This site mixes aromatic rings with charged glutamates, so a binder has to cover greasy surface without stranding polar groups away from water. The target is a nuclear transport factor 2 family protein from Bacteroidota, and the binder is a nanobody, with three variable loops called CDR1, CDR2 and CDR3. Nothing here is measured in a lab: every structure and every outcome comes from computer prediction.

Target sequence: MTDNEIKEQLDGMLTMVHNGEILEAIDKYYHDELVTQEGVNGEPLVGGKKAYLEGYKEFLENMSRVTTFKGTPGLTGVNVSTIGWELDFDNKLPQWGTVNFNELAVQEWKDGKIYRETYFYKPE

Starting nanobody: QVQLVESGGGLVQAGGSLRLSCAASGSIFKYFPVGWYRQAPGKQRELVAAISSDGRTYYADSVKGRFTLSRDNAKNTVYLQMNSLKPEDTAVYYCNVFSPRNYWGQGTQVTVSS

Folding the sequences together gives this model.
């Protein structure tokens, strides 16, 4: 995919996310064989989109008050894109407290879908 | 991210102790709460303990005073110290990081004999 084609797909995806259609956006734009990885040194996870969606559903179900859930598109190239994510929310159980978290997602596209997603945040 | 590895289970007599470990790959661990769950045969999975990213703890009434949860963010590891174990604590124990990339591992079996 060209960078312009990817920009259009990302705009569509982020519109869905910002409208609260997060699981639907993942289902539409992510490859069935999705691979995820924490940083360049993390072990790649090859459980696919189905396992990712199941885990993401549980993550969303544990949120109660959402102050921020925002994706900002970054640079794009041939079959590559980036998104800056900002999360600020309360966990459903008050004793679990509040999450404030920012990450950069780097995405690799295959067959018109996000095939690999690698995450970067403040290291240890 | 999915490499949540539970360990430290085993067979123990009532009144005994076990220490469970939950280790995660990557540094996402320090930003999200971690929960310990257990599931006995034929029962729903239940939350028994949780620790927030800033170290606040939760314990189910059935384990208060007996279980202690601690977190070592440098090792991306959470520990569940289980003391004064009872036969009703028998279950598979799972940990979970409540983050955008979570999976359930295979768990670790805890069996408490009378």
């Amino acid at each position: 995919m060209t960078d312009n084609e990817i920009k259009e797909q990302l705009d569509g995806m982020l519109t869905m996310v910002h409208n609260g259609e997060i699981l639907e956006a993942i289902d539409k734009y992510y490859h069935d064989e999705l691979v995820t990885q924490e940083g360049v040194n993390g072990e790649p996870l090859v459980g696919g989109k189905k396992a990712y969606l199941e885990g993401y559903k549980e993550f969303l179900e544990n949120m109660s008050r959402v102050t921020t859930f925002k994706g900002t598109p970054g640079l794009t190239g041939v079959n590559v894109s980036t998104i800056g994510w900002e999360l600020d929310f309360d966990n459903k159980l008050p004793q679990w407290g509040t999450v404030n978290f920012n990450e950069l997602a780097v995405q690799e596209w295959k067959d018109g879908k996000i095939y690999r997603e690698t995450y970067f945040y403040k290291p240890e | 991210q999915v490499q949540l590895v539970e360990s430290g289970g085993g067979l123990v007599q009532a009144g005994g102790s076990l220490r469970l470990s939950c280790a995660a790959s990557g540094s996402i661990f320090k930003y999200f709460p971690v929960g310990w769950y257990r599931q006995a045969p034929g029962k729903q999975r239940e939350l028994v303990a949780a620790i927030s990213s800033d170290g606040r703890t939760y314990y189910a009434d059935s384990v208060k005073g007996r279980f202690t949860l601690s977190r070592d963010n440098a090792k991306n590891t959470v520990y569940l110290q289980m003391n004064s174990l009872k036969p009703e604590d028998t279950a598979v124990y799972y940990c979970n990081v409540f983050s955008p990339r979570n999976y359930w591992g295979q768990g670790t079996q805890v069996t408490v004999s009378s």

Numbering runs sequentially along each chain and follows no antibody scheme. All replacements are in the nanobody, and each design is built on and compared with the current lead, initially the starting sequence.

## Design 1: position 101

Problem: Arg101 in CDR3 forms salt bridges with target Glu38 and Glu103 and lies against target Tyr52 and Tyr119. What does R101I do?

Solution: Predicted affinity is lower, and the replacement is dropped. Isoleucine touches target Leu45 and Tyr119, but both salt bridges vanish. The two carboxylates probably need a positive partner more than extra hydrocarbon.

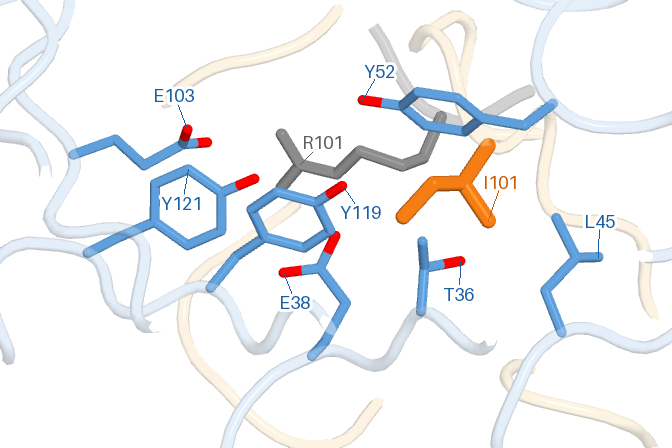
R101I near target Glu38, Glu103 and Tyr119, with the old side chain gray, the new one orange and target residues blue. These views use one predicted model apiece and draw its polar contacts as dashes; the text counts only contacts that most of the models share.

## Design 2: position 98

Problem: Phe98 in CDR3 rests on target Trp96. How does the smaller, polar side chain of F98N fare?

Solution: This design is more likely to bind, by the model, and becomes the current lead. Asparagine keeps the Trp96 contact and adds hydrogen bonds to target Asn62 and Asn91. Its amide seems to satisfy polar neighbours that a phenyl ring cannot.

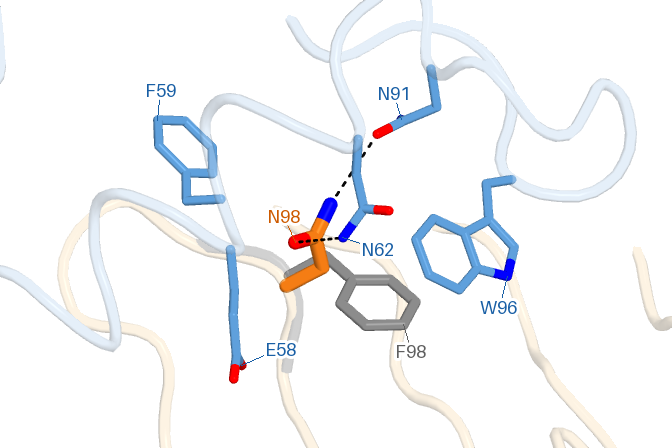
F98N with target Asn62, Asn91 and Trp96.

## Design 3: position 30

Problem: Lys30 in CDR1 hydrogen-bonds to the backbone of target Pro123 and Glu124 and leans on Glu124. Does K30I matter?

Solution: Predicted affinity is about the same, so the lead keeps lysine. Isoleucine still touches Glu124 but makes neither hydrogen bond. Those bonds, at the very end of the target chain, may be worth little.

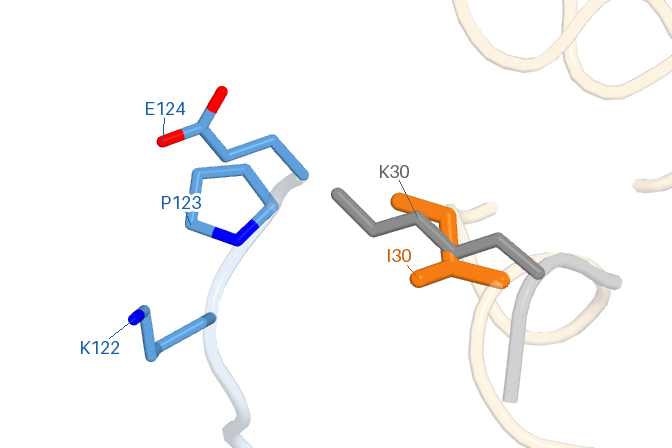
K30I beside target Lys122, Pro123 and Glu124.

## Design 4: positions 30, 98 and 99

Problem: Lys30 meets the target's chain end, Asn98 bonds to target Asn62 and Asn91, and CDR3 Ser99 only grazes target Phe59. What comes of K30R/N98F/S99W?

Solution: The combination is predicted to diminish binding and is set aside. Arg30 keeps a backbone bond to target Glu124, and Trp99 reaches target Phe59, Leu87 and Phe101, but Phe98 cannot make the amide's hydrogen bonds. That loss plausibly contributes, given design 2, though the other replacements may share the blame.

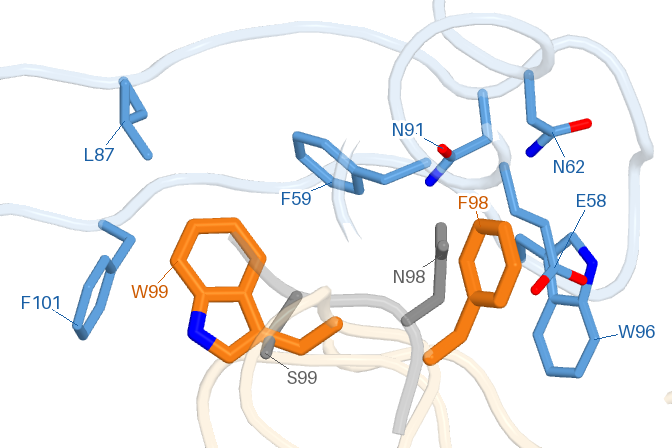
N98F/S99W among target Phe59, Asn62, Leu87, Asn91, Trp96 and Phe101.

## Design 5: positions 31, 53 and 54

Problem: Tyr31 in CDR1 contacts target Phe101, Tyr121 and Lys122, hydrogen-bonding to the backbone of the last. In CDR2, Ser53 brushes target Thr98 and Asp54 has no steady partner. What is the effect of Y31V/S53R/D54G?

Solution: Predicted affinity is higher, and all three are carried forward. The nanobody shifts on the target: Val31 keeps only Tyr121, Arg53 bonds to the backbone of target Asn100 and Glu124, and Gly54 has no lasting contact. Arginine's reach or the new seating may help, but no single replacement can be credited.

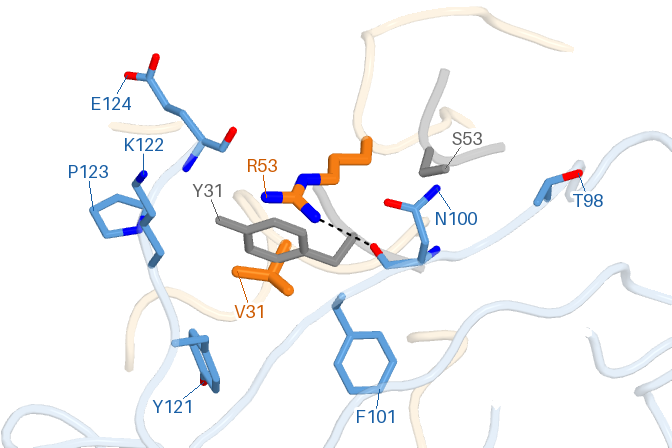
Y31V/S53R with target Asn100, Phe101, Tyr121, Lys122 and Glu124.

## Design 6: positions 26, 98 and 103

Problem: Gly26 in CDR1 skims target Asn41 and Gly42. Asn98 now bonds to target Asn91 and rests on Trp96, while CDR3 Tyr103 hydrogen-bonds to target Glu38. How does G26A/N98T/Y103M compare?

Solution: By the model, it is far less likely to bind, and the lead stands. Ala26 makes only glancing contacts, Thr98 hardly reaches Asn91 or Trp96, and Met103 touches Glu38 without a hydrogen bond. Losing two polar links together is a reasonable explanation.

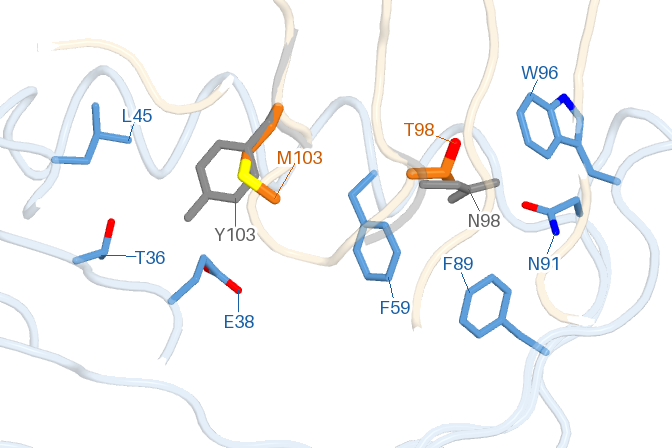
N98T/Y103M near target Glu38, Asn91 and Trp96.

## Design 7: position 99

Problem: Ser99 makes only faint contact with target Phe59. What happens with S99V?

Solution: Predicted affinity falls sharply, so serine stays. Valine touches Phe59 just as faintly, and the contacts do not explain the drop. A branched side chain might disturb the shape of CDR3.

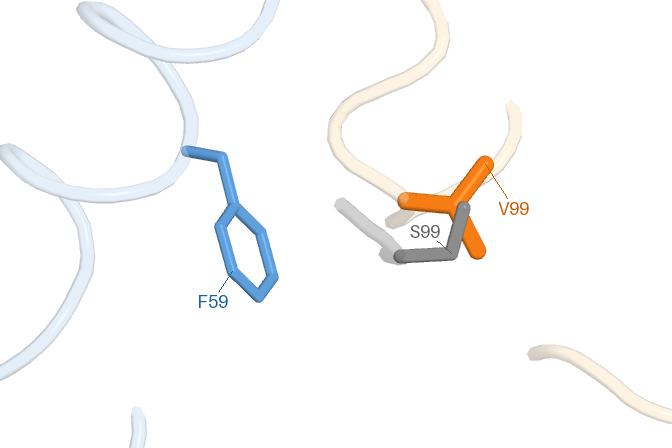
S99V next to target Phe59.

## Design 8: positions 27, 58 and 100

Problem: Ser27 in CDR1 has no steady contact, Tyr58 in CDR2 lies on target Gln95, and Pro100 in CDR3 nestles against target Tyr56, Phe59 and Phe101. Where does S27G/Y58K/P100A land?

Solution: The trio is predicted to diminish binding and is not kept. Gly27 remains without a partner and Lys58 still meets Gln95, but Ala100 loses Phe101. Nanobody Asn102 and Trp104 also lose hydrogen bonds to the target, hinting that CDR3 sits differently without proline.

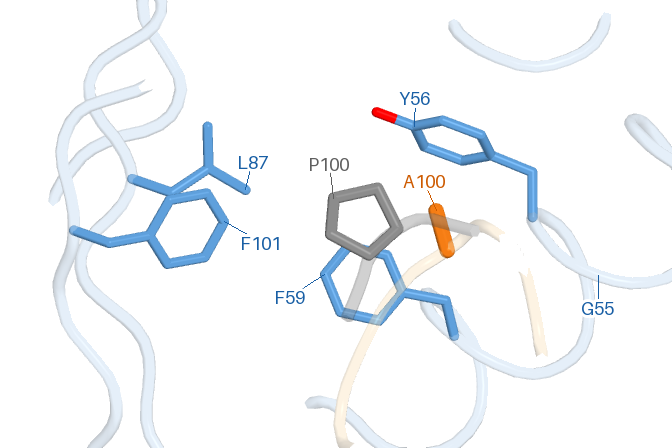
P100A with target Tyr56, Phe59 and Phe101.

## Design 9: positions 99, 100 and 101

Problem: Ser99 grazes target Phe59, Pro100 sits among three target rings, and Arg101 pairs with target Glu38 and Glu103. What follows from S99T/P100V/R101K?

Solution: Predicted affinity is far lower, and the design is discarded. The model finds no reliable placement, so new contacts cannot be read. Keeping a positive charge at 101 does not suffice here, perhaps because three adjacent replacements reshape the loop.

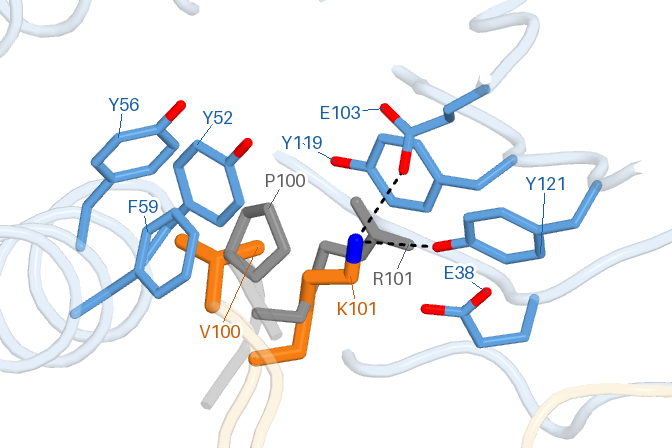
P100V/R101K with target Glu38, Tyr56, Phe59 and Glu103.

## Design 10: position 98

Problem: Asn98 hydrogen-bonds to target Asn91 and touches target Trp96. How does N98M perform?

Solution: It is much less likely to bind, by the model, and asparagine remains. Methionine contacts target Phe59 and Trp96, but the Asn91 bond is gone, as is the bond from nanobody Tyr37 to Trp96. Hydrophobic contact again seems a poor substitute for the amide.

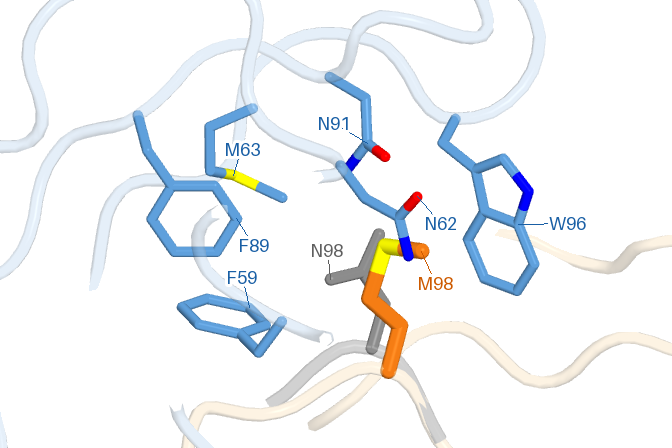
N98M among target Phe59, Asn91 and Trp96.

## Design 11: position 58

Problem: Tyr58 lies against target Gln95. What does Y58K do on its own?

Solution: The replacement is predicted to boost binding and joins the current lead. Lysine touches the same Gln95 and gains no new partner, so the contacts leave the gain unexplained, though positive charge may suit this acidic target. The setback in design 8 now points toward S27G, P100A or both.

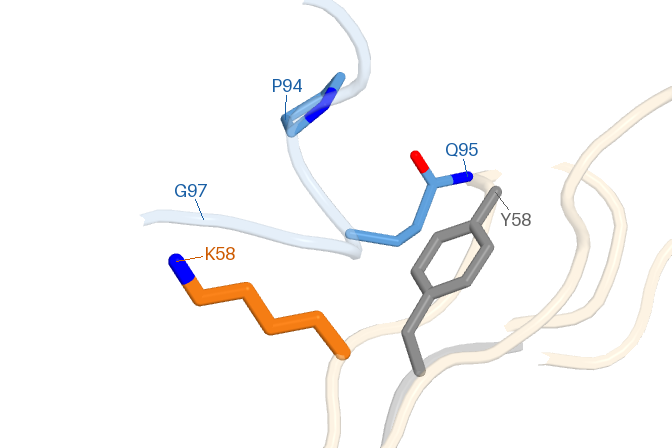
Y58K beside target Pro94, Gln95 and Gly97.

## Design 12: positions 98, 101 and 103

Problem: Asn98 bonds to target Asn91, Arg101 bridges target Glu38 and Glu103, and Tyr103 also bonds to Glu38. What results from N98W/R101Y/Y103T?

Solution: The model rates it far less likely to bind, and the lead is unchanged. No dependable arrangement of the complex emerges. Three side chains that make polar links are exchanged at once, which probably leaves CDR3 poorly anchored.

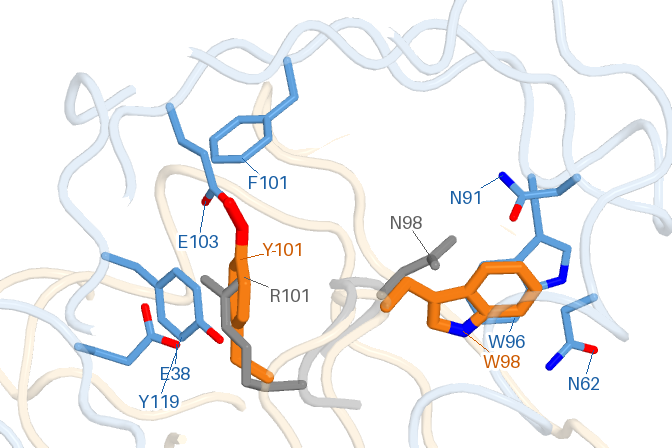
N98W/R101Y with target Glu38, Asn91, Trp96 and Glu103.

## Design 13: position 100

Problem: Pro100 contacts target Tyr56, Phe59 and Phe101. How does P100Y fare among these rings?

Solution: Predicted affinity is much lower, and proline is retained. Tyrosine keeps all three contacts, adds target Tyr52 and Tyr119, and hydrogen-bonds to target Glu103. Those additions are all partners of nanobody Arg101, which loses Tyr52. The larger ring may crowd its neighbour, and the loop also gives up proline's rigidity.

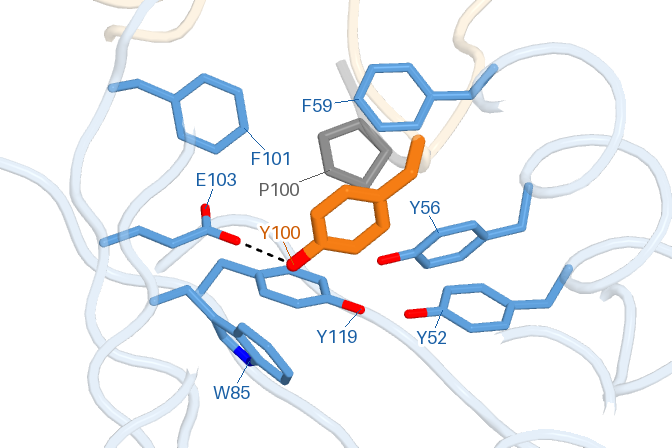
P100Y among target Tyr52, Tyr56, Phe59, Phe101, Glu103 and Tyr119.

## Design 14: positions 30, 100 and 101

Problem: Lys30 now just brushes target Glu124, Pro100 occupies the aromatic patch, and Arg101 holds its two salt bridges. What is the effect of K30N/P100M/R101Y?

Solution: The set is predicted to diminish binding greatly and is left behind. The nanobody cannot be placed with confidence. The two CDR3 replacements are likelier causes than K30N, since position 30 tolerated a change earlier.

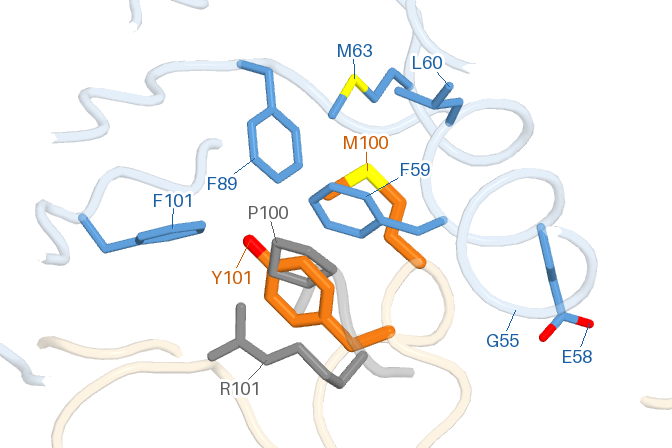
P100M/R101Y laid onto the earlier design's pose, near target Gly55, Glu58, Phe59 and Phe101.

## Design 15: positions 33, 53 and 100

Problem: Pro33 in CDR1 rests on target Trp96 and Val99. Arg53 now bonds to the backbone of target Lys122 and touches Glu124, and Pro100 meets its three rings. How does P33R/R53K/P100N compare?

Solution: Predicted affinity drops steeply, and none of the three is adopted. The modelled complex is too uncertain to yield contacts. Both prolines face hydrophobic surface, where polar substitutes may fit badly, but the replacements cannot be judged separately.

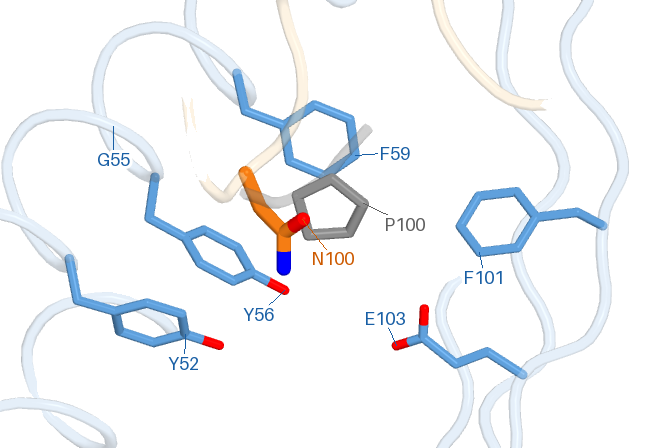
P100N with target Tyr56, Phe59 and Phe101.

## Design 16: positions 31, 53 and 98

Problem: Val31 touches target Tyr121, Arg53 reaches target Lys122 and Glu124, and Asn98 bonds to target Asn91. What happens when V31Y/R53S/N98F restores their starting residues?

Solution: This design is far less likely to bind, by the model, so the lead holds. Tyr31 regains its backbone bond to Lys122 and Phe98 touches several target residues, but Ser53 has no steady partner. The hydrogen bond to Asn91 disappears, along with those from nanobody Tyr37 and Leu47 to target Trp96 and Gln95. The added packing apparently cannot repay these losses.

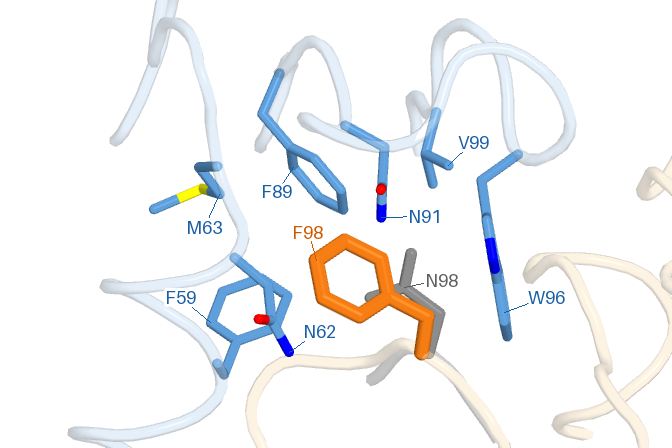
N98F with target Phe59, Asn62, Phe89, Asn91 and Trp96.

## Design 17: position 101

Problem: Arg101 pairs with target Glu38 and Glu103 and lies against target Tyr52 and Tyr119. What does R101Y do alone?

Solution: Predicted affinity is far lower, and arginine stays. The model settles on no trustworthy pose. Like isoleucine, tyrosine cannot form salt bridges, and this replacement alone could account for the outcomes of designs 12 and 14.

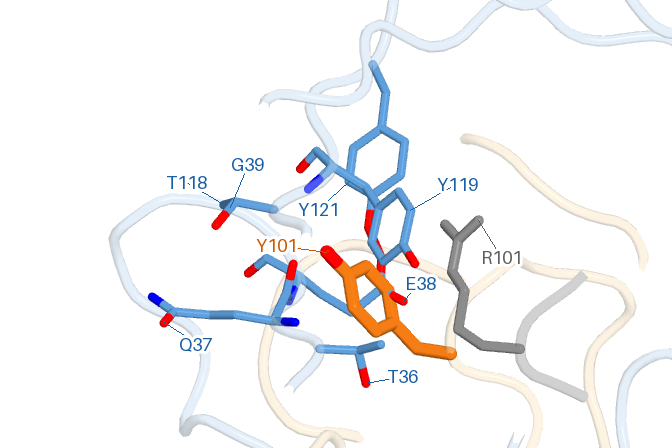
R101Y laid onto the earlier design's pose, near target Glu38, Tyr119 and Tyr121.

## What the target wants

The best design overall is design 11, carrying Y31V/S53R/D54G/Y58K/F98N. By the model it is far more likely to bind than the starting nanobody, and its interface is predicted with confidence.

Final nanobody: QVQLVESGGGLVQAGGSLRLSCAASGSIFKVFPVGWYRQAPGKQRELVAAISRGGRTKYADSVKGRFTLSRDNAKNTVYLQMNSLKPEDTAVYYCNVNSPRNYWGQGTQVTVSS

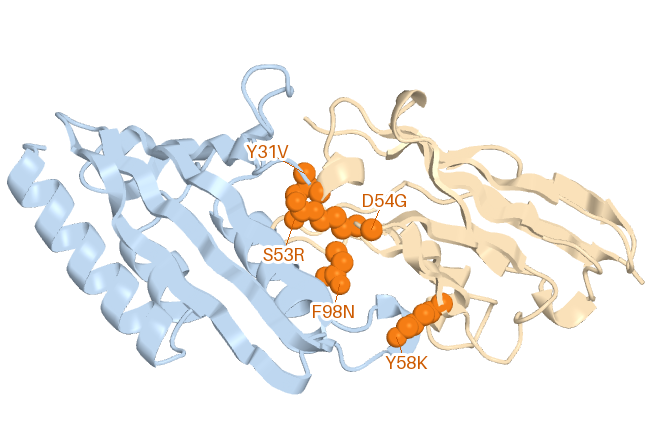
The whole final complex, with the target pale blue, the nanobody pale orange and side chains that differ from the start as orange spheres.

The predictions favor an interface centred on CDR3. Position 101 wants arginine, pairing with target Glu38 and Glu103 beside two tyrosines. Position 100 favors a compact, rigid proline against target Tyr56, Phe59 and Phe101. Position 98 favors asparagine, which bonds to target Asn91 while touching Trp96, and position 99 does best as serine. Nanobody Tyr103 and Trp104 add hydrogen bonds to target Glu38 and Glu58, though neither is tested alone.

Around this core, nanobody Pro33, Tyr37, Leu47 and Ala50 enclose target Trp96. Lysine is preferred to tyrosine at 58, Val31, Arg53 and Gly54 are favored as a group, and position 30 tolerates isoleucine.

The predictions argue against uncharged side chains at 101, hydrophobic ones at 98, valine at 99 and a bulky ring at 100. Extra contact with this aromatic surface is a poor bargain when it costs a salt bridge or a well-placed hydrogen bond, or risks the shape of CDR3.